# Mutating a nanobody against a YdhG-like domain

Target, a YdhG-like domain-containing protein from Actinomycetes: MATVDEFLDSLSPREHRAKLEEILNWVARTWPEMELVVKWNQPMFLHHGTFIIGFSAFPKNIAVAPEPALIDRMRGDIEASGYTTTQRLFRIGWTDPIDYSLLTRIIETQISEKATVTTLWRP

Starting binder, a nanobody (VHH): EVQLVESGGGLVQPGGSLTLSCAASGFTFSSSRLAWYRQAPGKKRELVAFIISSGKTIYMDSVKGRFTISRDNAKNSVYLQMNSLRAEDTAVYYCAAFDPDLFQESWGQGTLVTVSS

Predicted structure:
Amino acid sequence: MATVDEFLDSLSPREHRAKLEEILNWVARTWPEMELVVKWNQPMFLHHGTFIIGFSAFPKNIAVAPEPALIDRMRGDIEASGYTTTQRLFRIGWTDPIDYSLLTRIIETQISEKATVTTLWRP
Amino acid sequence: EVQLVESGGGLVQPGGSLTLSCAASGFTFSSSRLAWYRQAPGKKRELVAFIISSGKTIYMDSVKGRFTISRDNAKNSVYLQMNSLRAEDTAVYYCAAFDPDLFQESWGQGTLVTVSS
């Protein structure tokens, strides 16, 4: 079974490990009610069983997954922070600053919108 | 359209062997993570074996040494070799995939494996 530490230990170079660890720790401390799990070898944060936000490591960037519906609504804000988007993800380059204000808005929006959702993904 | 199609299930004696296959289409197979799950009647679905794009594998404790997951990127297929089968291995086995570029999880329909005398 993969743990968060095992996921982080798989990252190279150490700078990538450190940056992703910083984000994960910040999220966990800021929303202690969320459960951090590793599924599909990726860290994911759940709120009462429903997916809120996930993270992946790629050679050039961190990919952040707040679900496509949120991407659609907040694309302008995400891109204003300097991050590129797809339909499902946005990308934080390994040398880009982390926009914690943006992440806060994204996570709070997901928590609020999914308050009554009991399934892992949005219906 | 993503599709995962399992095959190879059936009835087998305790101690026997069976190979499950899963043919995949509609996503980037070579970069995806692949897994076999199983669900016995009245129980929750559980991870059996997992393989990432690099070939690294993880197995549940009760199947280690008996089951082997493998992938063939040229054929877009993932396999589960099951040896030394036991009655408690009886379940519907599901192929599952996660495409990290799409952040998308996909499931097959399942194939029944019955281990009985």

The site on the target combined strand residues (Gln42, Pro43, Met44, Phe51, Gly54, Phe55, Ser56, Phe58, Ala65 and Arg91) with loop residues (Met1, Trp40, Asn41, Arg88, Leu89 and Trp121). Numbering runs sequentially along each chain and follows no antibody scheme.

At the start, the nanobody surrounded target Trp40 with framework Tyr37 and residues from its three binding loops: Arg33 and Ala35 in CDR1, Phe50 in CDR2, and Ala96, Phe98 and Glu105 in CDR3. Binder Phe103 lay across the target's strands, while its neighbors Leu102 and Gln104 rested against target Arg88.

Every structure and binding outcome here was computed, not measured. Each step made one mutation in the parent, meaning the best design up to that point, and was judged against it.

## Step 1: R33M

R33M probably bound more tightly than its parent, according to the prediction. In CDR1, Arg33 had lain against target Trp40 and hydrogen-bonded to its backbone. Methionine gave up that bond, stayed against Trp40 and also reached target Gln42. A smaller, uncharged side chain may have suited this spot better than arginine, whose charge is costly to shield from water. Met33 was carried forward.

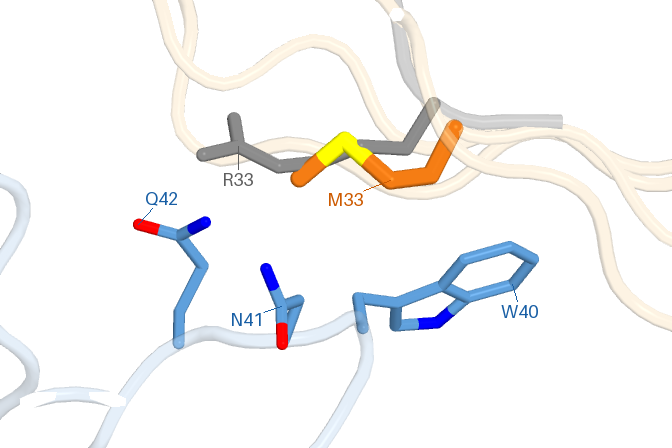
R33M beside target Trp40, Asn41 and Gln42, with the old side chain in gray, the new one in orange and target residues in blue. These views use one predicted model apiece and draw its polar contacts as dashes; some don't hold up in repeat predictions, and the text doesn't count them.

## Step 2: E105K

The E105K variant's predicted engagement with the target faded sharply. In the parent, Glu105 of CDR3 nestled against target Trp40 and Trp121 and hydrogen-bonded to both. The lysine variant could not be placed reliably on the target, so its contacts were unknown. A tryptophan's ring NH donates a hydrogen bond, which glutamate can accept and a charged lysine cannot, and this plausibly explains the loss. Glu105 stayed.

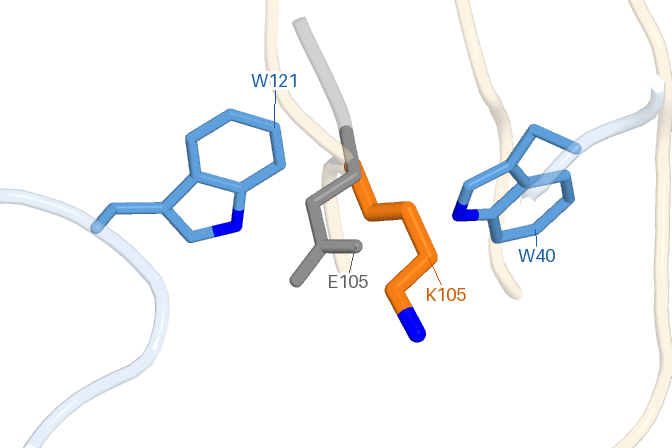
E105K overlaid on the parent's pose, with target Trp40 and Trp121.

## Step 3: A97T

The computed affinity conferred by A97T roughly equaled that of the parent. Ala97 in CDR3 only grazed target Trp40, and threonine did the same. Its added hydroxyl and methyl groups apparently found nothing useful to do at the interface, and alanine was retained.

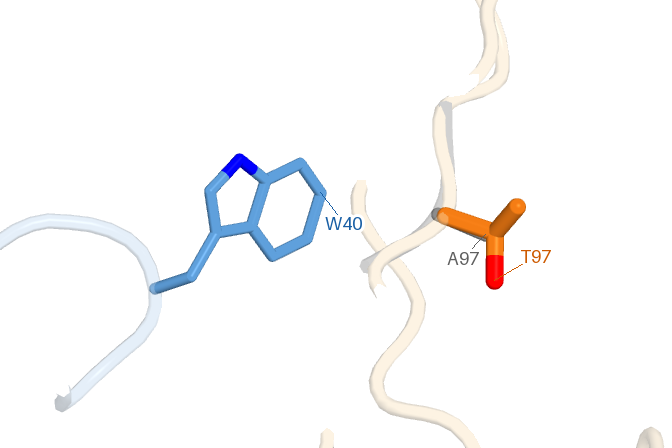
A97T shown with target Trp40.

## Step 4: Q104L

What Q104L did to predicted binding was weaken it greatly. Gln104 in CDR3 had leaned on target Arg88, whereas the leucine variant had no dependable binding arrangement. A polar amide may be a better neighbor for a charged arginine than a branched hydrocarbon is, although no hydrogen bond between the two was seen. The parent kept Gln104.

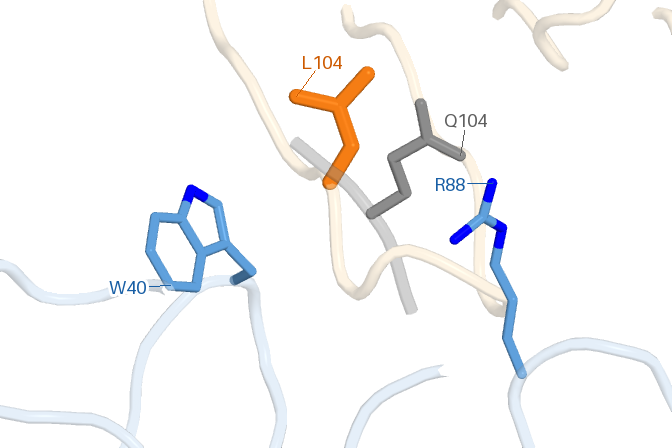
Q104L shown with target Trp40 and Arg88.

## Step 5: E105V

E105V was flagged in the prediction as probably far looser than the parent. Valine removed the carboxylate that had bonded to target Trp40 and Trp121, and the nanobody's position became uncertain. A hydrophobic residue might seem a natural partner for two aromatic rings, but valine is short and its side chain accepts no hydrogen bonds. Together with the lysine result, this suggested a need for glutamate's reach and acceptor oxygens. The mutation was dropped.

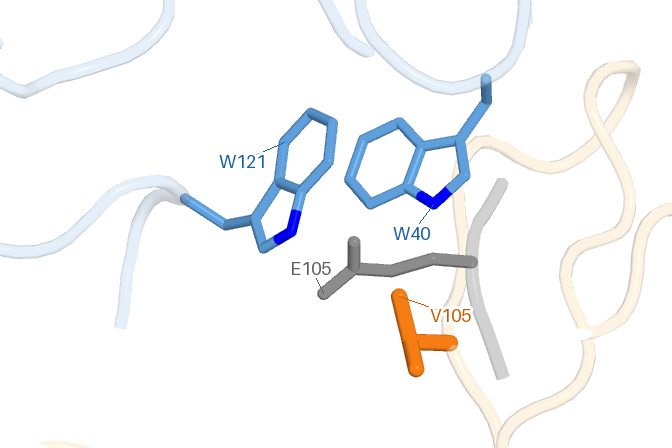
E105V shown with target Trp40 and Trp121.

## Step 6: F98T

The F98T variant's modelled hold on the target fell away steeply. Phe98 in CDR3 had fitted against target Trp40, Gln42 and Met44, and no trustworthy complex emerged with threonine. A small, partly polar side chain probably could not fill the space that the ring had occupied. Phe98 remained.

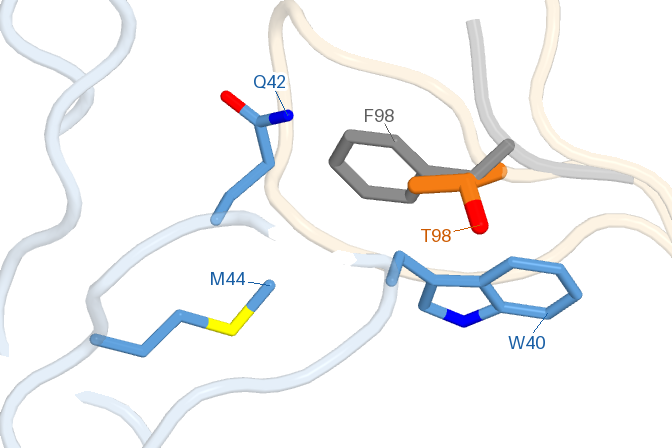
F98T overlaid on the parent's pose, with target Trp40, Gln42 and Met44.

## Step 7: F98Y

The affinity predicted for F98Y trailed the parent's by a wide margin. Tyrosine preserved the ring that had met target Trp40, Gln42 and Met44, yet this variant also lacked a well-defined placement. The extra hydroxyl may have clashed, or been buried without a partner. The position seemed to require both the size and the nonpolar tip of phenylalanine, which was kept.

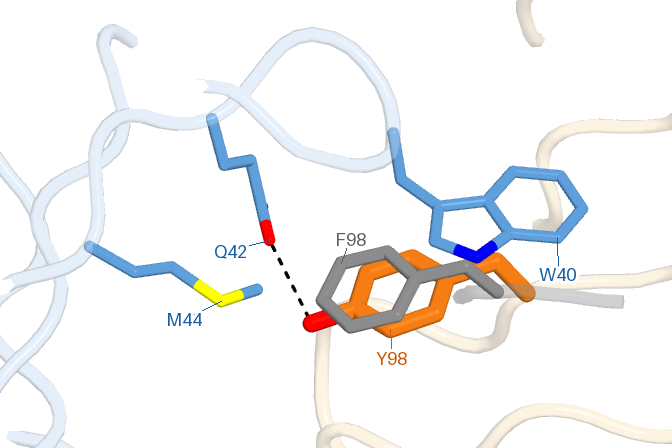
F98Y shown with target Trp40, Gln42 and Met44.

## Step 8: A97P

A97P severely weakened binding in the model. Ala97 had hardly met target Trp40, so a lost contact would not explain why the proline variant failed to settle on the target. Proline restricts the backbone and lacks an amide hydrogen, and it may have distorted the base of CDR3, displacing binder Ala96 and Phe98. The parent was unchanged.

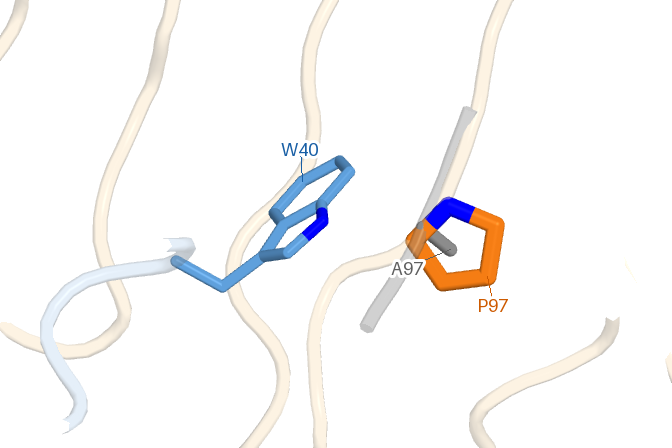
A97P overlaid on the parent's pose, with target Trp40.

## Step 9: Q104Y

Q104Y was predicted to bind much more loosely than the parent. Where binder Gln104 had rested on target Arg88, tyrosine gave no structure reliable enough to read. Aromatic rings can stack on arginine, but this one may have been too bulky or rigid for the space. Since leucine had also fared badly, glutamine's slim, flexible, polar side chain appeared to matter, and it stayed.

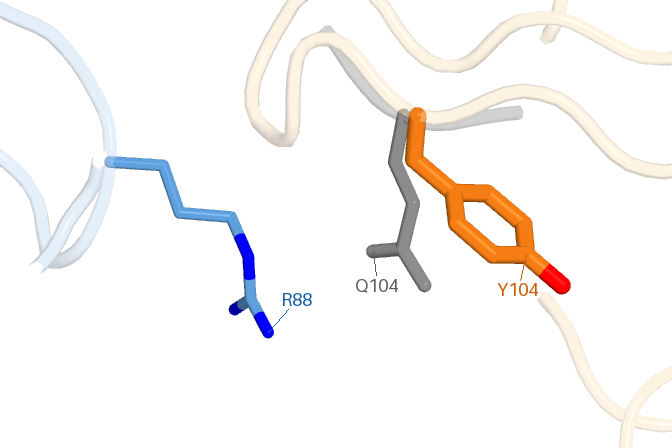
Q104Y shown with target Arg88.

## Step 10: A97L

The A97L variant's engagement with the target was expected to remain steady. Leucine, like alanine before it, merely brushed target Trp40. Tolerance of both threonine and leucine suggested that this side chain pointed mostly away from the interface, and that proline's problem lay in the backbone. Ala97 was again retained.

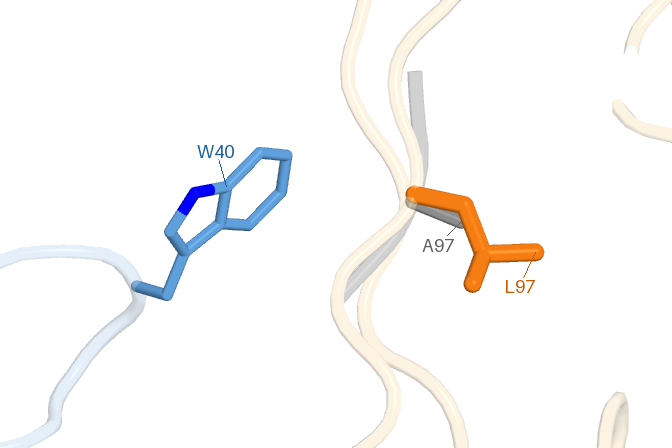
A97L shown with target Trp40.

## Step 11: S31I

The predicted affinity conferred by S31I exceeded that of the parent. Ser31 in CDR1 had made no consistent contact, while isoleucine settled against target Phe58. Other contacts appeared too: binder Ile52 met target Asn41, and binder Pro100 lay against target Phe58 and formed a backbone hydrogen bond to target Ser56. Covering the aromatic ring with a hydrophobic side chain may have helped seat the neighboring loops. Ile31 was carried forward alongside Met33.

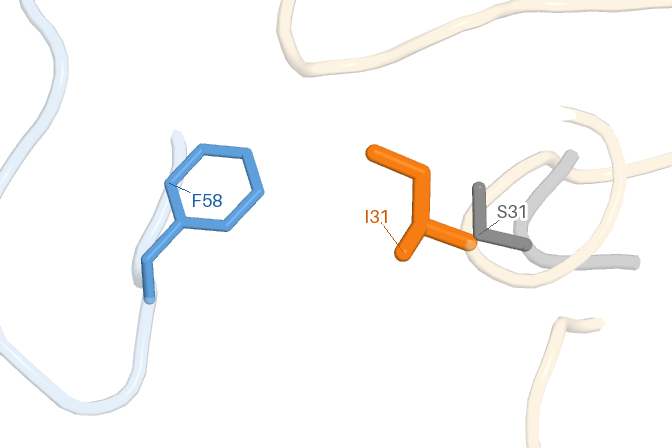
S31I shown with target Phe58.

## Step 12: I52Q

I52Q left computed binding about as it was. Ile52 in CDR2 had sat against target Asn41, which glutamine scarcely reached. That contact therefore seemed to contribute little by itself. The parent kept Ile52.

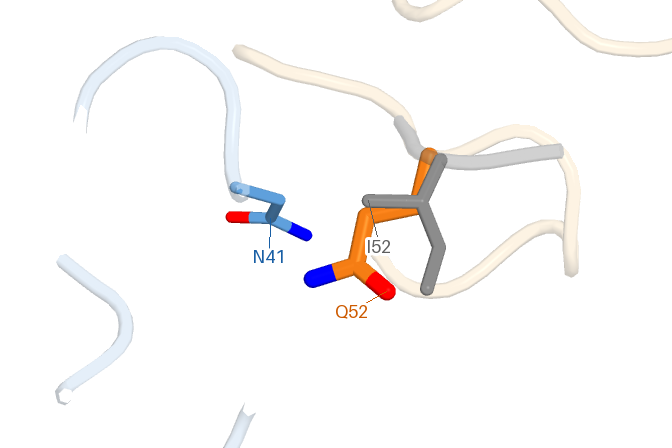
I52Q shown with target Asn41.

## Step 13: L102K

L102K was probably indistinguishable from the parent in predicted binding. At this CDR3 position, leucine and lysine both lay along target Arg88 and hydrogen-bonded to it through their backbone. Such a bond needs no particular side chain, and lysine's hydrocarbon stem may have stood in for leucine.

Binder Ile31 and Ile52 lost their respective contacts with target Phe58 and Asn41 at no evident cost, a caution against crediting the S31I gain to the Ile31 contact alone. Leu102 was retained.

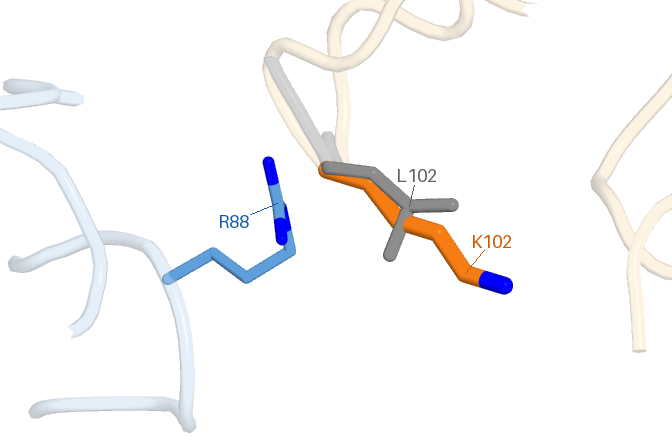
L102K shown with target Arg88.

## Step 14: I58T

The I58T variant's engagement with the target intensified in the prediction. Both isoleucine and threonine at this CDR2 position only skimmed target Met1, so the contacts did not explain the gain. A smaller, more polar residue may simply have suited the edge of the interface. Thr58 joined Ile31 and Met33 in the parent.

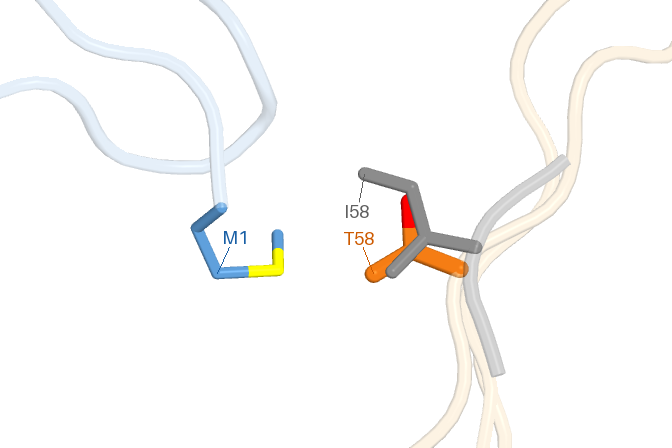
I58T shown with target Met1.

## Step 15: M33N

The modelled affinity conferred by M33N surpassed the parent's. Asparagine gave up methionine's packing against target Trp40 and Gln42 but restored a hydrogen bond to the Trp40 backbone. Arginine had made such a bond too and had ranked below methionine, so the bond alone could not account for the order. Asparagine probably benefited from supplying it without arginine's bulk and charge. Asn33 was carried forward.

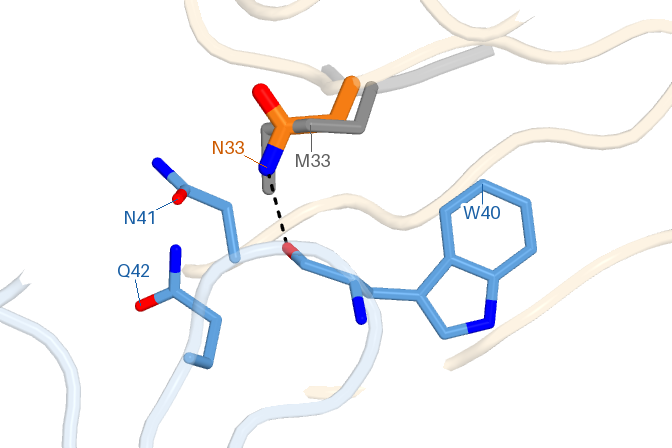
M33N shown with target Trp40, Asn41 and Gln42.

## Step 16: P100N

What P100N did to expected binding was weaken it drastically. Pro100 in CDR3 had rested on target Phe58, with its backbone bonded to target Ser56. Asparagine instead hydrogen-bonded to target Gln42, and binder Phe103 picked up a contact with target Leu89.

The losses spread along the loop. Binder Asp101 lost its contact with target Phe58 and its salt bridge to target Arg91, and binder Leu102 lost its backbone bond to target Arg88. Proline's rigidity had probably held CDR3 in a shape that supported all of these. Pro100 stayed.

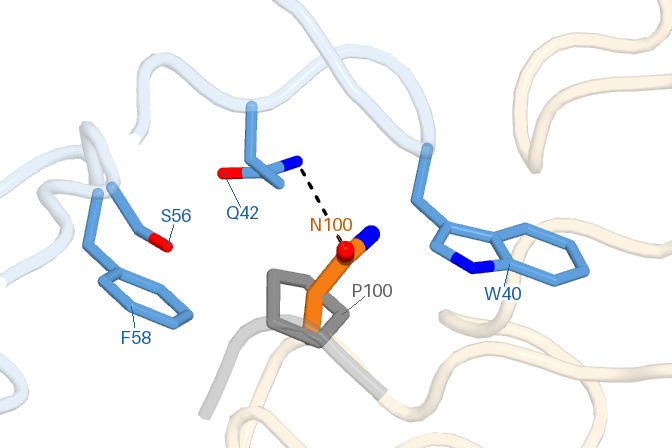
P100N shown with target Trp40, Gln42, Ser56 and Phe58.

## The resulting design

The best design of the series carried S31I/R33N/I58T relative to the starting nanobody. It ranked far above the start in predicted binding, and its interface was modelled with confidence.

Final sequence: EVQLVESGGGLVQPGGSLTLSCAASGFTFSISNLAWYRQAPGKKRELVAFIISSGKTTYMDSVKGRFTISRDNAKNSVYLQMNSLRAEDTAVYYCAAFDPDLFQESWGQGTLVTVSS

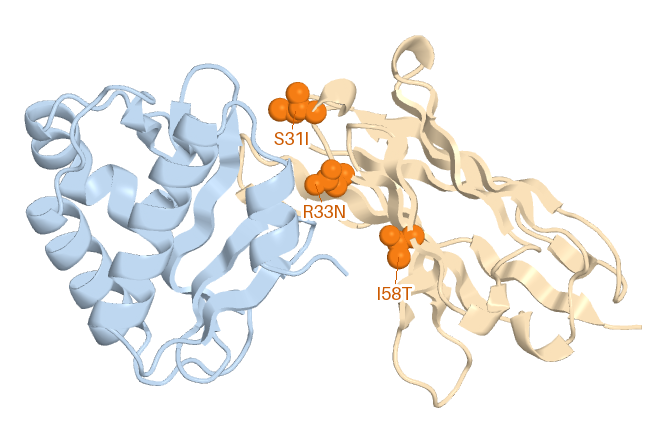
The whole final complex, with the target in pale blue, the binder in pale orange and the side chains of S31I/R33N/I58T as orange spheres.

## What this target wants from a binder

The predictions favored a binder that enclosed target Trp40. On the binder, that meant a large, nonpolar ring at Phe98, a carboxylate at Glu105 to accept hydrogen bonds from target Trp40 and Trp121, and a compact, neutral Asn33 bonded to the Trp40 backbone. Binder Ala35, Tyr37, Phe50 and Ala96 completed the enclosure and binder Phe103 covered the adjacent strands, though none of these was varied.

Elsewhere on the binder, the predictions favored hydrophobic Ile31 and rigid Pro100 beside target Phe58, polar Gln104 against target Arg88, and the small Thr58 at the rim. They also favored the CDR3 shape in which Asp101 paired with target Arg91 and the loop's backbone bonded to target Ser56 and Arg88.

Binder positions 52 and 102 tolerated the replacements tried, as did position 97 apart from proline. By these predictions, the changes to avoid were proline at 97, threonine or tyrosine at 98, asparagine at 100, leucine or tyrosine at 104, and lysine or valine at 105.